# Side-chain replacements in a minibinder against a GIY-YIG domain protein

The site on this GIY-YIG domain-containing protein from Spirosomataceae mixes nonpolar side chains with glutamates, lysines and exposed backbone. A binder must cover the nonpolar surface while compensating any polar groups it removes from water.

Target sequence: MSMKHYVYILYSSSILKYYIGESAFPVERLIEHNEGRRQKAFTKQTSDWQTFLLIECDNRAKALKIEKKIKSMKSTKYIQNLKKYPEMVDKLQLL

Starting 66-residue minibinder: QNVDFSRFTPEEERLYRPAARAGRRYFERRGIRRPSPAEVRRIIELLARLLGISPEEVERLFRKAQ

Predicted complex (target, then binder):
Amino acid sequence: MSMKHYVYILYSSSILKYYIGESAFPVERLIEHNEGRRQKAFTKQTSDWQTFLLIECDNRAKALKIEKKIKSMKSTKYIQNLKKYPEMVDKLQLL
Amino acid sequence: QNVDFSRFTPEEERLYRPAARAGRRYFERRGIRRPSPAEVRRIIELLARLLGISPEEVERLFRKAQ
């Protein structure tokens, strides 16, 4: 059974930043970013992270490709458009 | 697990499928096979935050899947 993987994009309105990561366990990862006491991630800067977009991927290799693509664009407008236009996410699944 | 997706719009299905899978993994990792009503309410809130939609919308999708 292949294990689905997730690319998640978080947004903090207090510091006006996006964070992009991947995980097989996205619920736990969200808790860790906002409510966990462990402080090993960039996201410890604040506690108001909200999910901006979640992308389910068929496997880890796909999730890593998508994460890398989104980071390489270095564009908040691109991130915002991914949420507005689901077909852009569908296109990313073809990588 | 035998959800009739003919009753779902494409957008609803795109939300439901990852939510259901993420929720199952949350309980599986914790060894919870039969979540209590309180645990179900908590996962609905967490899934709502994970998907960026209201808890009411998460509940609606899960009811529709039954």

All structures and binding outcomes were computed, and none was measured. The starting design met the target through its first two helices. Each variant was made from, and compared with, the best design so far, called the parent. Replacements always refer to the binder.

## L50Y

L50, in helix 2, packed against target P26 and L54, and its backbone hydrogen-bonded to target T51. With tyrosine, predicted binding was weaker. The model could not place the variant reliably; the larger, more polar ring may have fitted this nonpolar patch poorly.

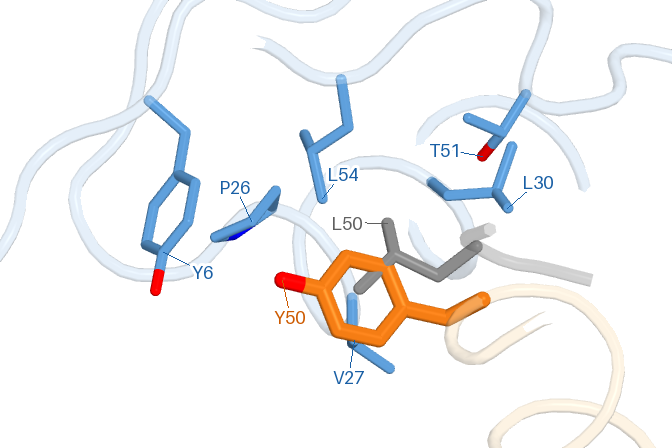
L50Y, with the old side chain gray, the new one orange, and target Y6, P26, V27, L30, T51 and L54 blue. Only one of the repeated predictions is pictured each time, with dashes for its possible hydrogen bonds; the text follows the consensus of the predictions, so the two can differ.

## P18F

P18, in helix 1, rested against target E56. Phenylalanine was predicted to weaken binding. No dependable binding geometry emerged, so crowding by the ring remained only a possibility.

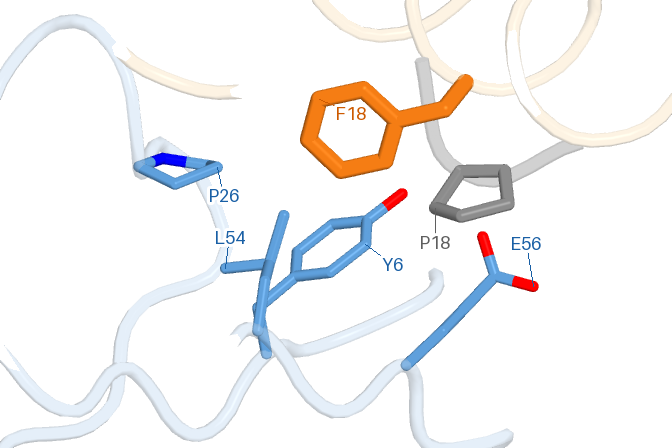
P18F with target Y6, P26, L54 and E56.

## P18I/R49Q

P18 touched target E56, while R49 in helix 2 hydrogen-bonded through its backbone to target T51. This variant was more likely to bind, by the model, and became the parent. I18 contacted target Y6, L54 and E56, and Q49 kept the backbone bond. Binder R21 also lost a close approach to the like charge of target K4. Isoleucine may have suited these strands better than proline or phenylalanine, but neither replacement was tested alone.

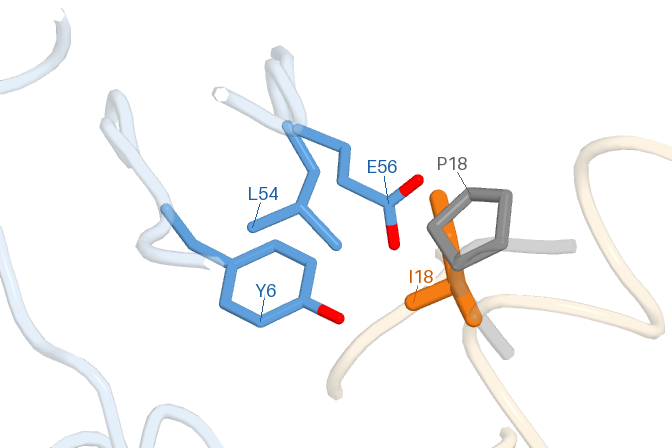
P18I with target Y6, L54 and E56.

## R21Y

R21, in helix 1, lay against target K4 and formed a salt bridge with target E56. Predicted binding was about the same, and the parent was kept. Y21 contacted target K4 and Y6 and hydrogen-bonded to the K4 backbone. These gains may have been offset at binder R25, which lost its hydrogen bonds to target K4 and A24 and its contact with F25.

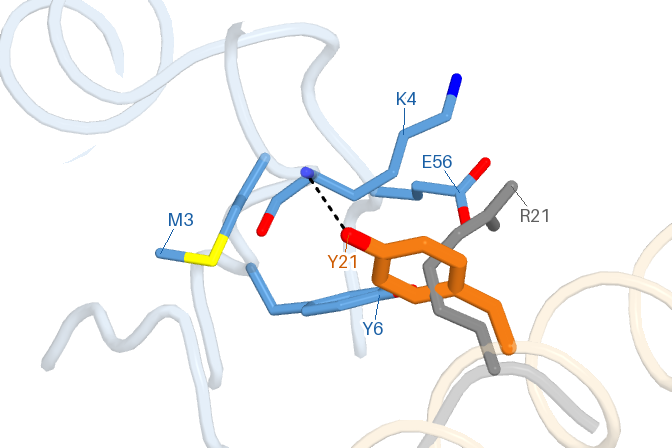
R21Y with target M3, K4, Y6 and E56.

## I43W/G52Y

I43 in helix 2 grazed target V27, and loop residue G52 scarcely reached target T51. The pair was predicted to weaken binding greatly. The model found no reliable complex. Either large ring could have disturbed the binder's fold or its approach to the target.

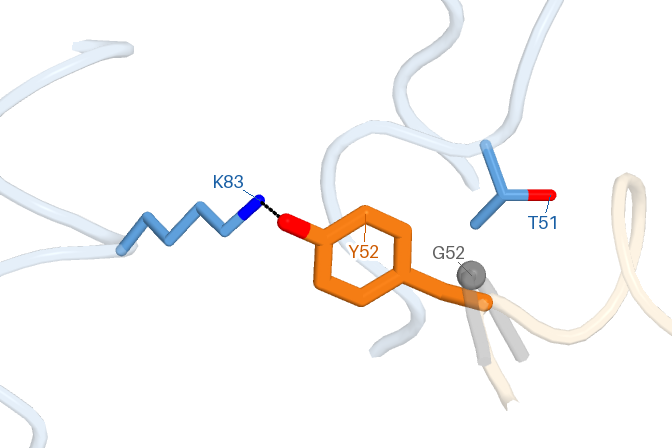
G52Y with target T51 and K83.

## R42Q

R42, in helix 2, formed a salt bridge with target E35. Glutamine left predicted binding essentially unchanged and was not adopted. Q42 made no persistent target contact, suggesting that the bridge contributed little, as is common for ion pairs exposed to water.

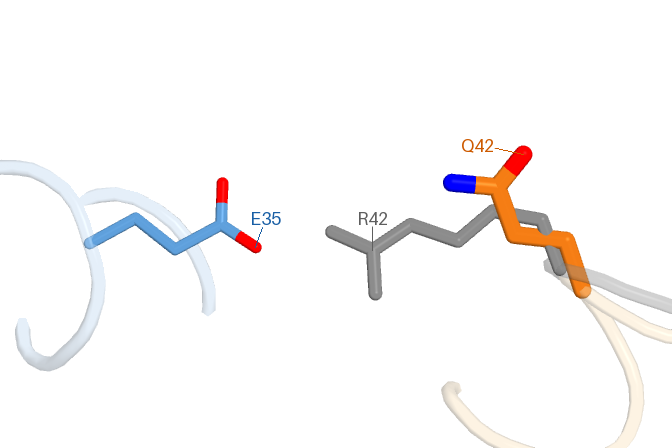
R42Q with target E35.

## R42E/I43K

R42 paired with target E35, and I43 lightly touched target V27. By the model, this variant was far less likely to bind. Its placement was uncertain. Because glutamine at 42 was tolerated, loss of the bridge alone was an unlikely cause; repulsion from target E35 or a charge at the formerly nonpolar position 43 was more plausible.

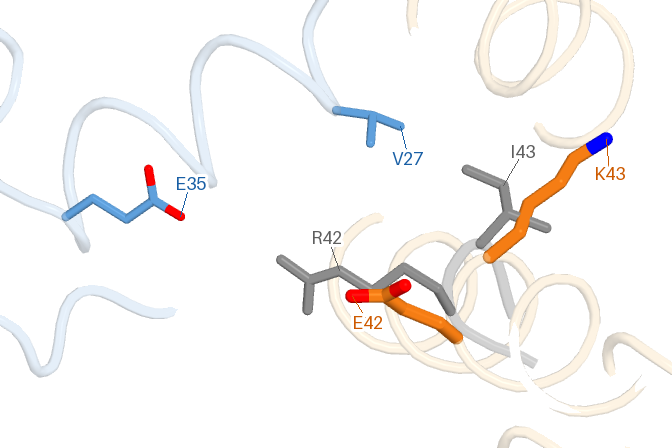
R42E/I43K with target V27 and E35.

## R21A/Q49R

R21 contacted target K4 and bridged to E56, while the Q49 backbone bonded to target T51. Predicted binding weakened. A21 only brushed target Y6, and R49 retained the backbone bond. Lost reach at position 21 offered a likely explanation, although restoring arginine at 49 could have contributed.

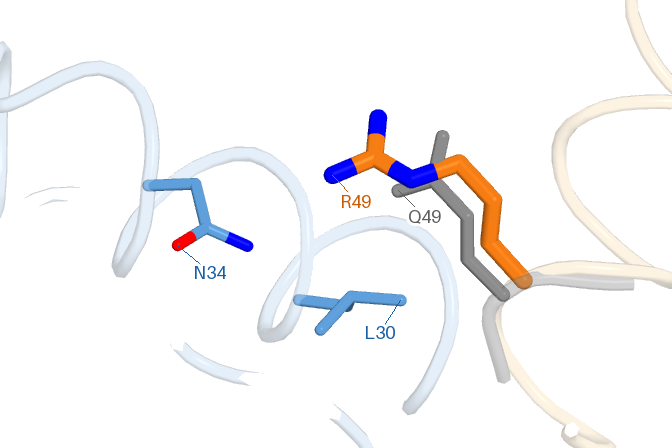
Q49R with target L30 and N34.

## R29L/L50M

R29, in helix 1, lay against target F25; L50 contacted target P26, L54 and T51. Together the replacements were predicted to weaken binding. L29 touched target E28 instead, while M50 kept leucine's contacts and added target V27. Binder R25 lost its bond to the target K4 backbone, and binder Y26 left target V27. These losses, or leucine beside an acidic residue, may have outweighed the added packing.

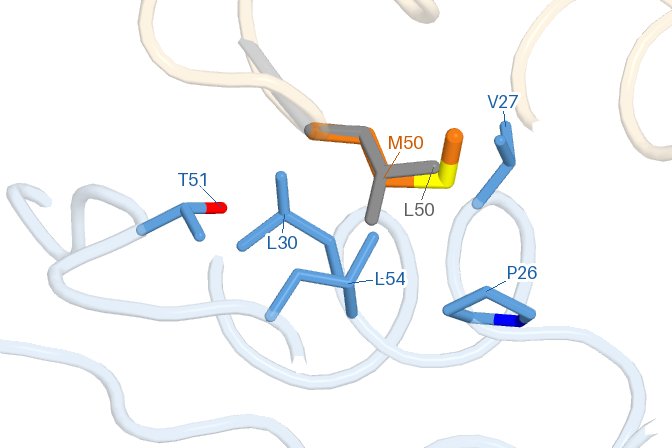
L50M with target P26, V27, L30, T51 and L54.

## R42L

The parent's R42 was salt-bridged to target E35. Leucine made little difference to predicted binding, so the parent stood. Like glutamine, it had no lasting target contact, again suggesting a dispensable bridge.

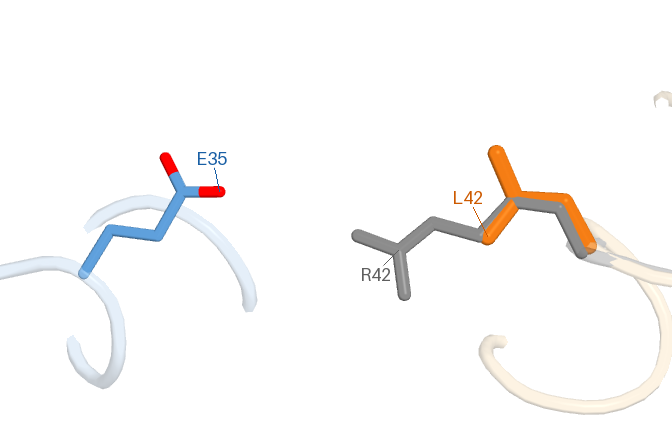
R42L with target E35.

## G52I

G52, in the loop after helix 2, made marginal contact with target T51. Predicted binding was stronger with isoleucine, which was carried forward. I52 packed against target T51 and F52, and binder R29 gained contact with target E28. The branched side chain probably covered surface that glycine had left open.

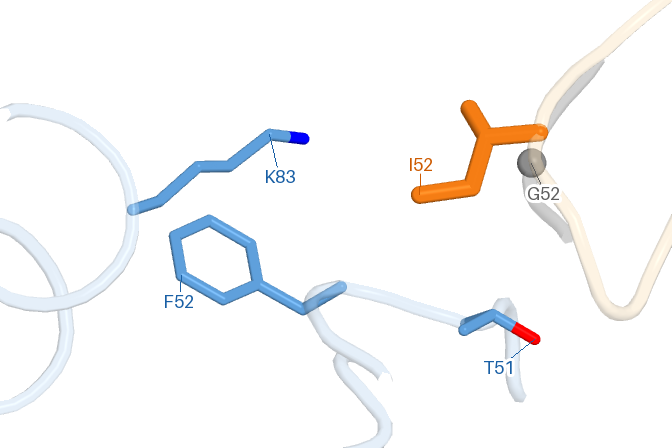
G52I with target T51, F52 and K83.

## R30A/L51A

R30 in helix 1 formed a salt bridge with target E28, and L51 in helix 2 just reached target L54. Predicted binding was much weaker. No trustworthy arrangement of the complex was obtained. Loss of the charge pair or of leucine's support for the binder's fold could have been responsible.

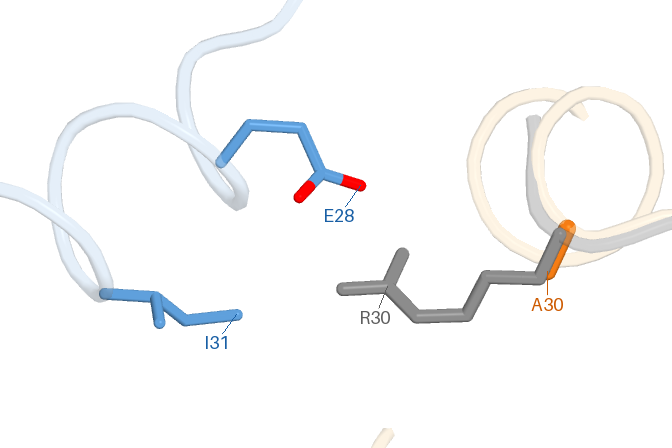
R30A, superimposed on the parent's pose, with target E28 and I31.

## R25V

R25, in helix 1, packed against target M3 and F25 and hydrogen-bonded to the backbone of target K4 and A24. Valine made the design less likely to bind, by the model. V25 retained only the F25 contact. Binder R21 exchanged its contacts with target K4 and E56 for a bond to the A24 backbone, and binder Y26 shifted from target V27 to I31. Valine's short reach and lack of side-chain hydrogen-bond donors probably explained the decline.

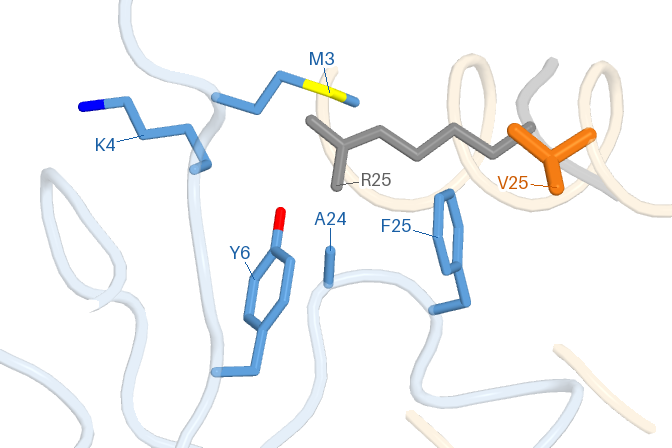
R25V with target M3, K4, Y6, A24 and F25.

## F62L

F62, in helix 3, had no sustained contact with the target. The variant was about as likely to bind as the parent, by the model, and was not retained. L62 also lay away from the interface, which probably explained the indifference.

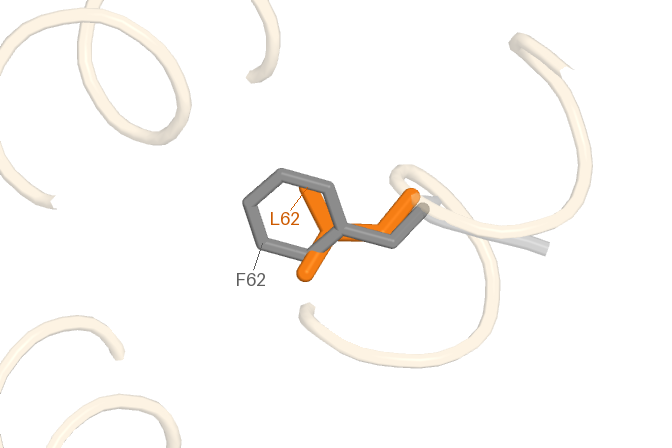
F62L, with no target residue near enough to draw.

## R29Y

R29 rested against target F25 and E28. With tyrosine there, predicted binding was weaker. Y29 kept both contacts and binder Y26 gained one with target I31, so the contacts did not explain the result. Losing a positive charge near target E28 and E32 may have mattered, which would also fit R29L/L50M.

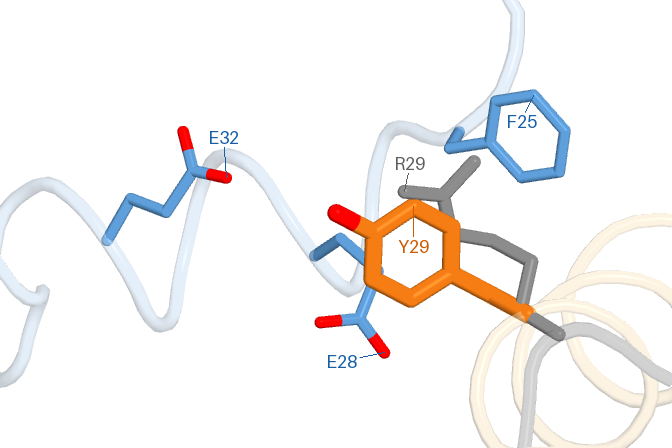
R29Y with target F25, E28 and E32.

## A22N

A22, in helix 1, made only glancing contact with target V27. Asparagine was predicted to strengthen binding greatly and was kept. N22 packed against target V27 and hydrogen-bonded to its backbone, plausibly satisfying an exposed group near the start of a target helix. Binder R21 gave up its bridge to target E56 but gained contact with M3 and bonds to the K4 and A24 backbone. Binder R25 lost its contacts with target M3 and K4. This rearrangement may have shared in the effect.

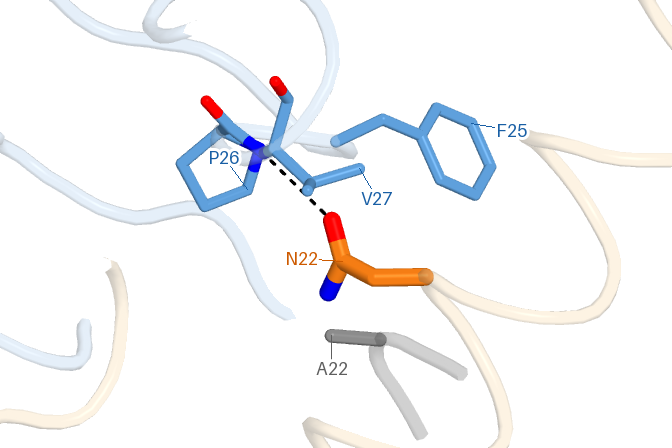
A22N with target F25, P26 and V27.

## P18I/A22N/R49Q/G52I

The best design overall carried these four replacements, and its predicted binding was far stronger than that of the starting design. Its interface was modelled with confidence.

Final sequence: QNVDFSRFTPEEERLYRIAARNGRRYFERRGIRRPSPAEVRRIIELLAQLLIISPEEVERLFRKAQ

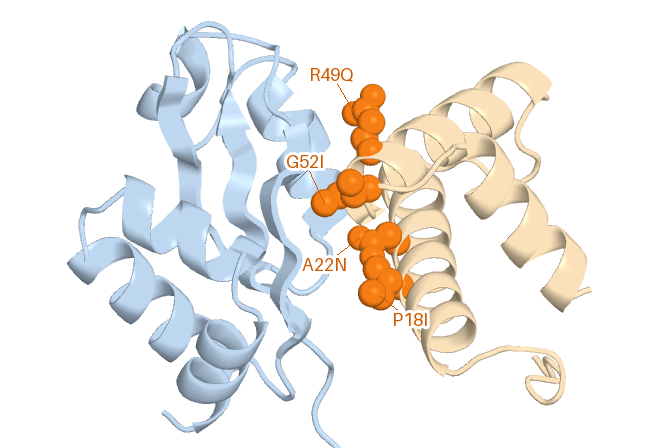
The final complex, with the target pale blue, the binder pale orange, and side chains differing from the start as orange spheres.

## What the predictions favored

The predictions favored hydrogen bonds to the target backbone, flanked by nonpolar packing. In helix 1, this meant a short amide at 22 facing target V27, and long hydrogen-bonding side chains at 21 and 25 near target K4, A24 and F25. Arginine served at both, and tyrosine was tolerated at 21.

Medium-sized aliphatic residues supplied much of the packing: binder I18 against target Y6, L50 against target P26, V27 and L54, and I52 against target T51. Binder Y26 and L46 covered target I31 but were never varied. Binder Q49 bonded through its backbone, leaving its side-chain preference unresolved. Positive charge appeared useful at 29 and 30, opposite the acidic patch of target E28 and E32, whereas position 42 accepted neutral residues.

The predictions argued against the aromatic replacements tried at 18, 29 and 50, and against shortening R25 to valine. The largest predicted losses came from I43W/G52Y, R42E/I43K and R30A/L51A. Those pairs did not isolate a cause, but each altered I43 or L51, suggesting caution with nonpolar residues that hardly meet the target yet may hold the binder together.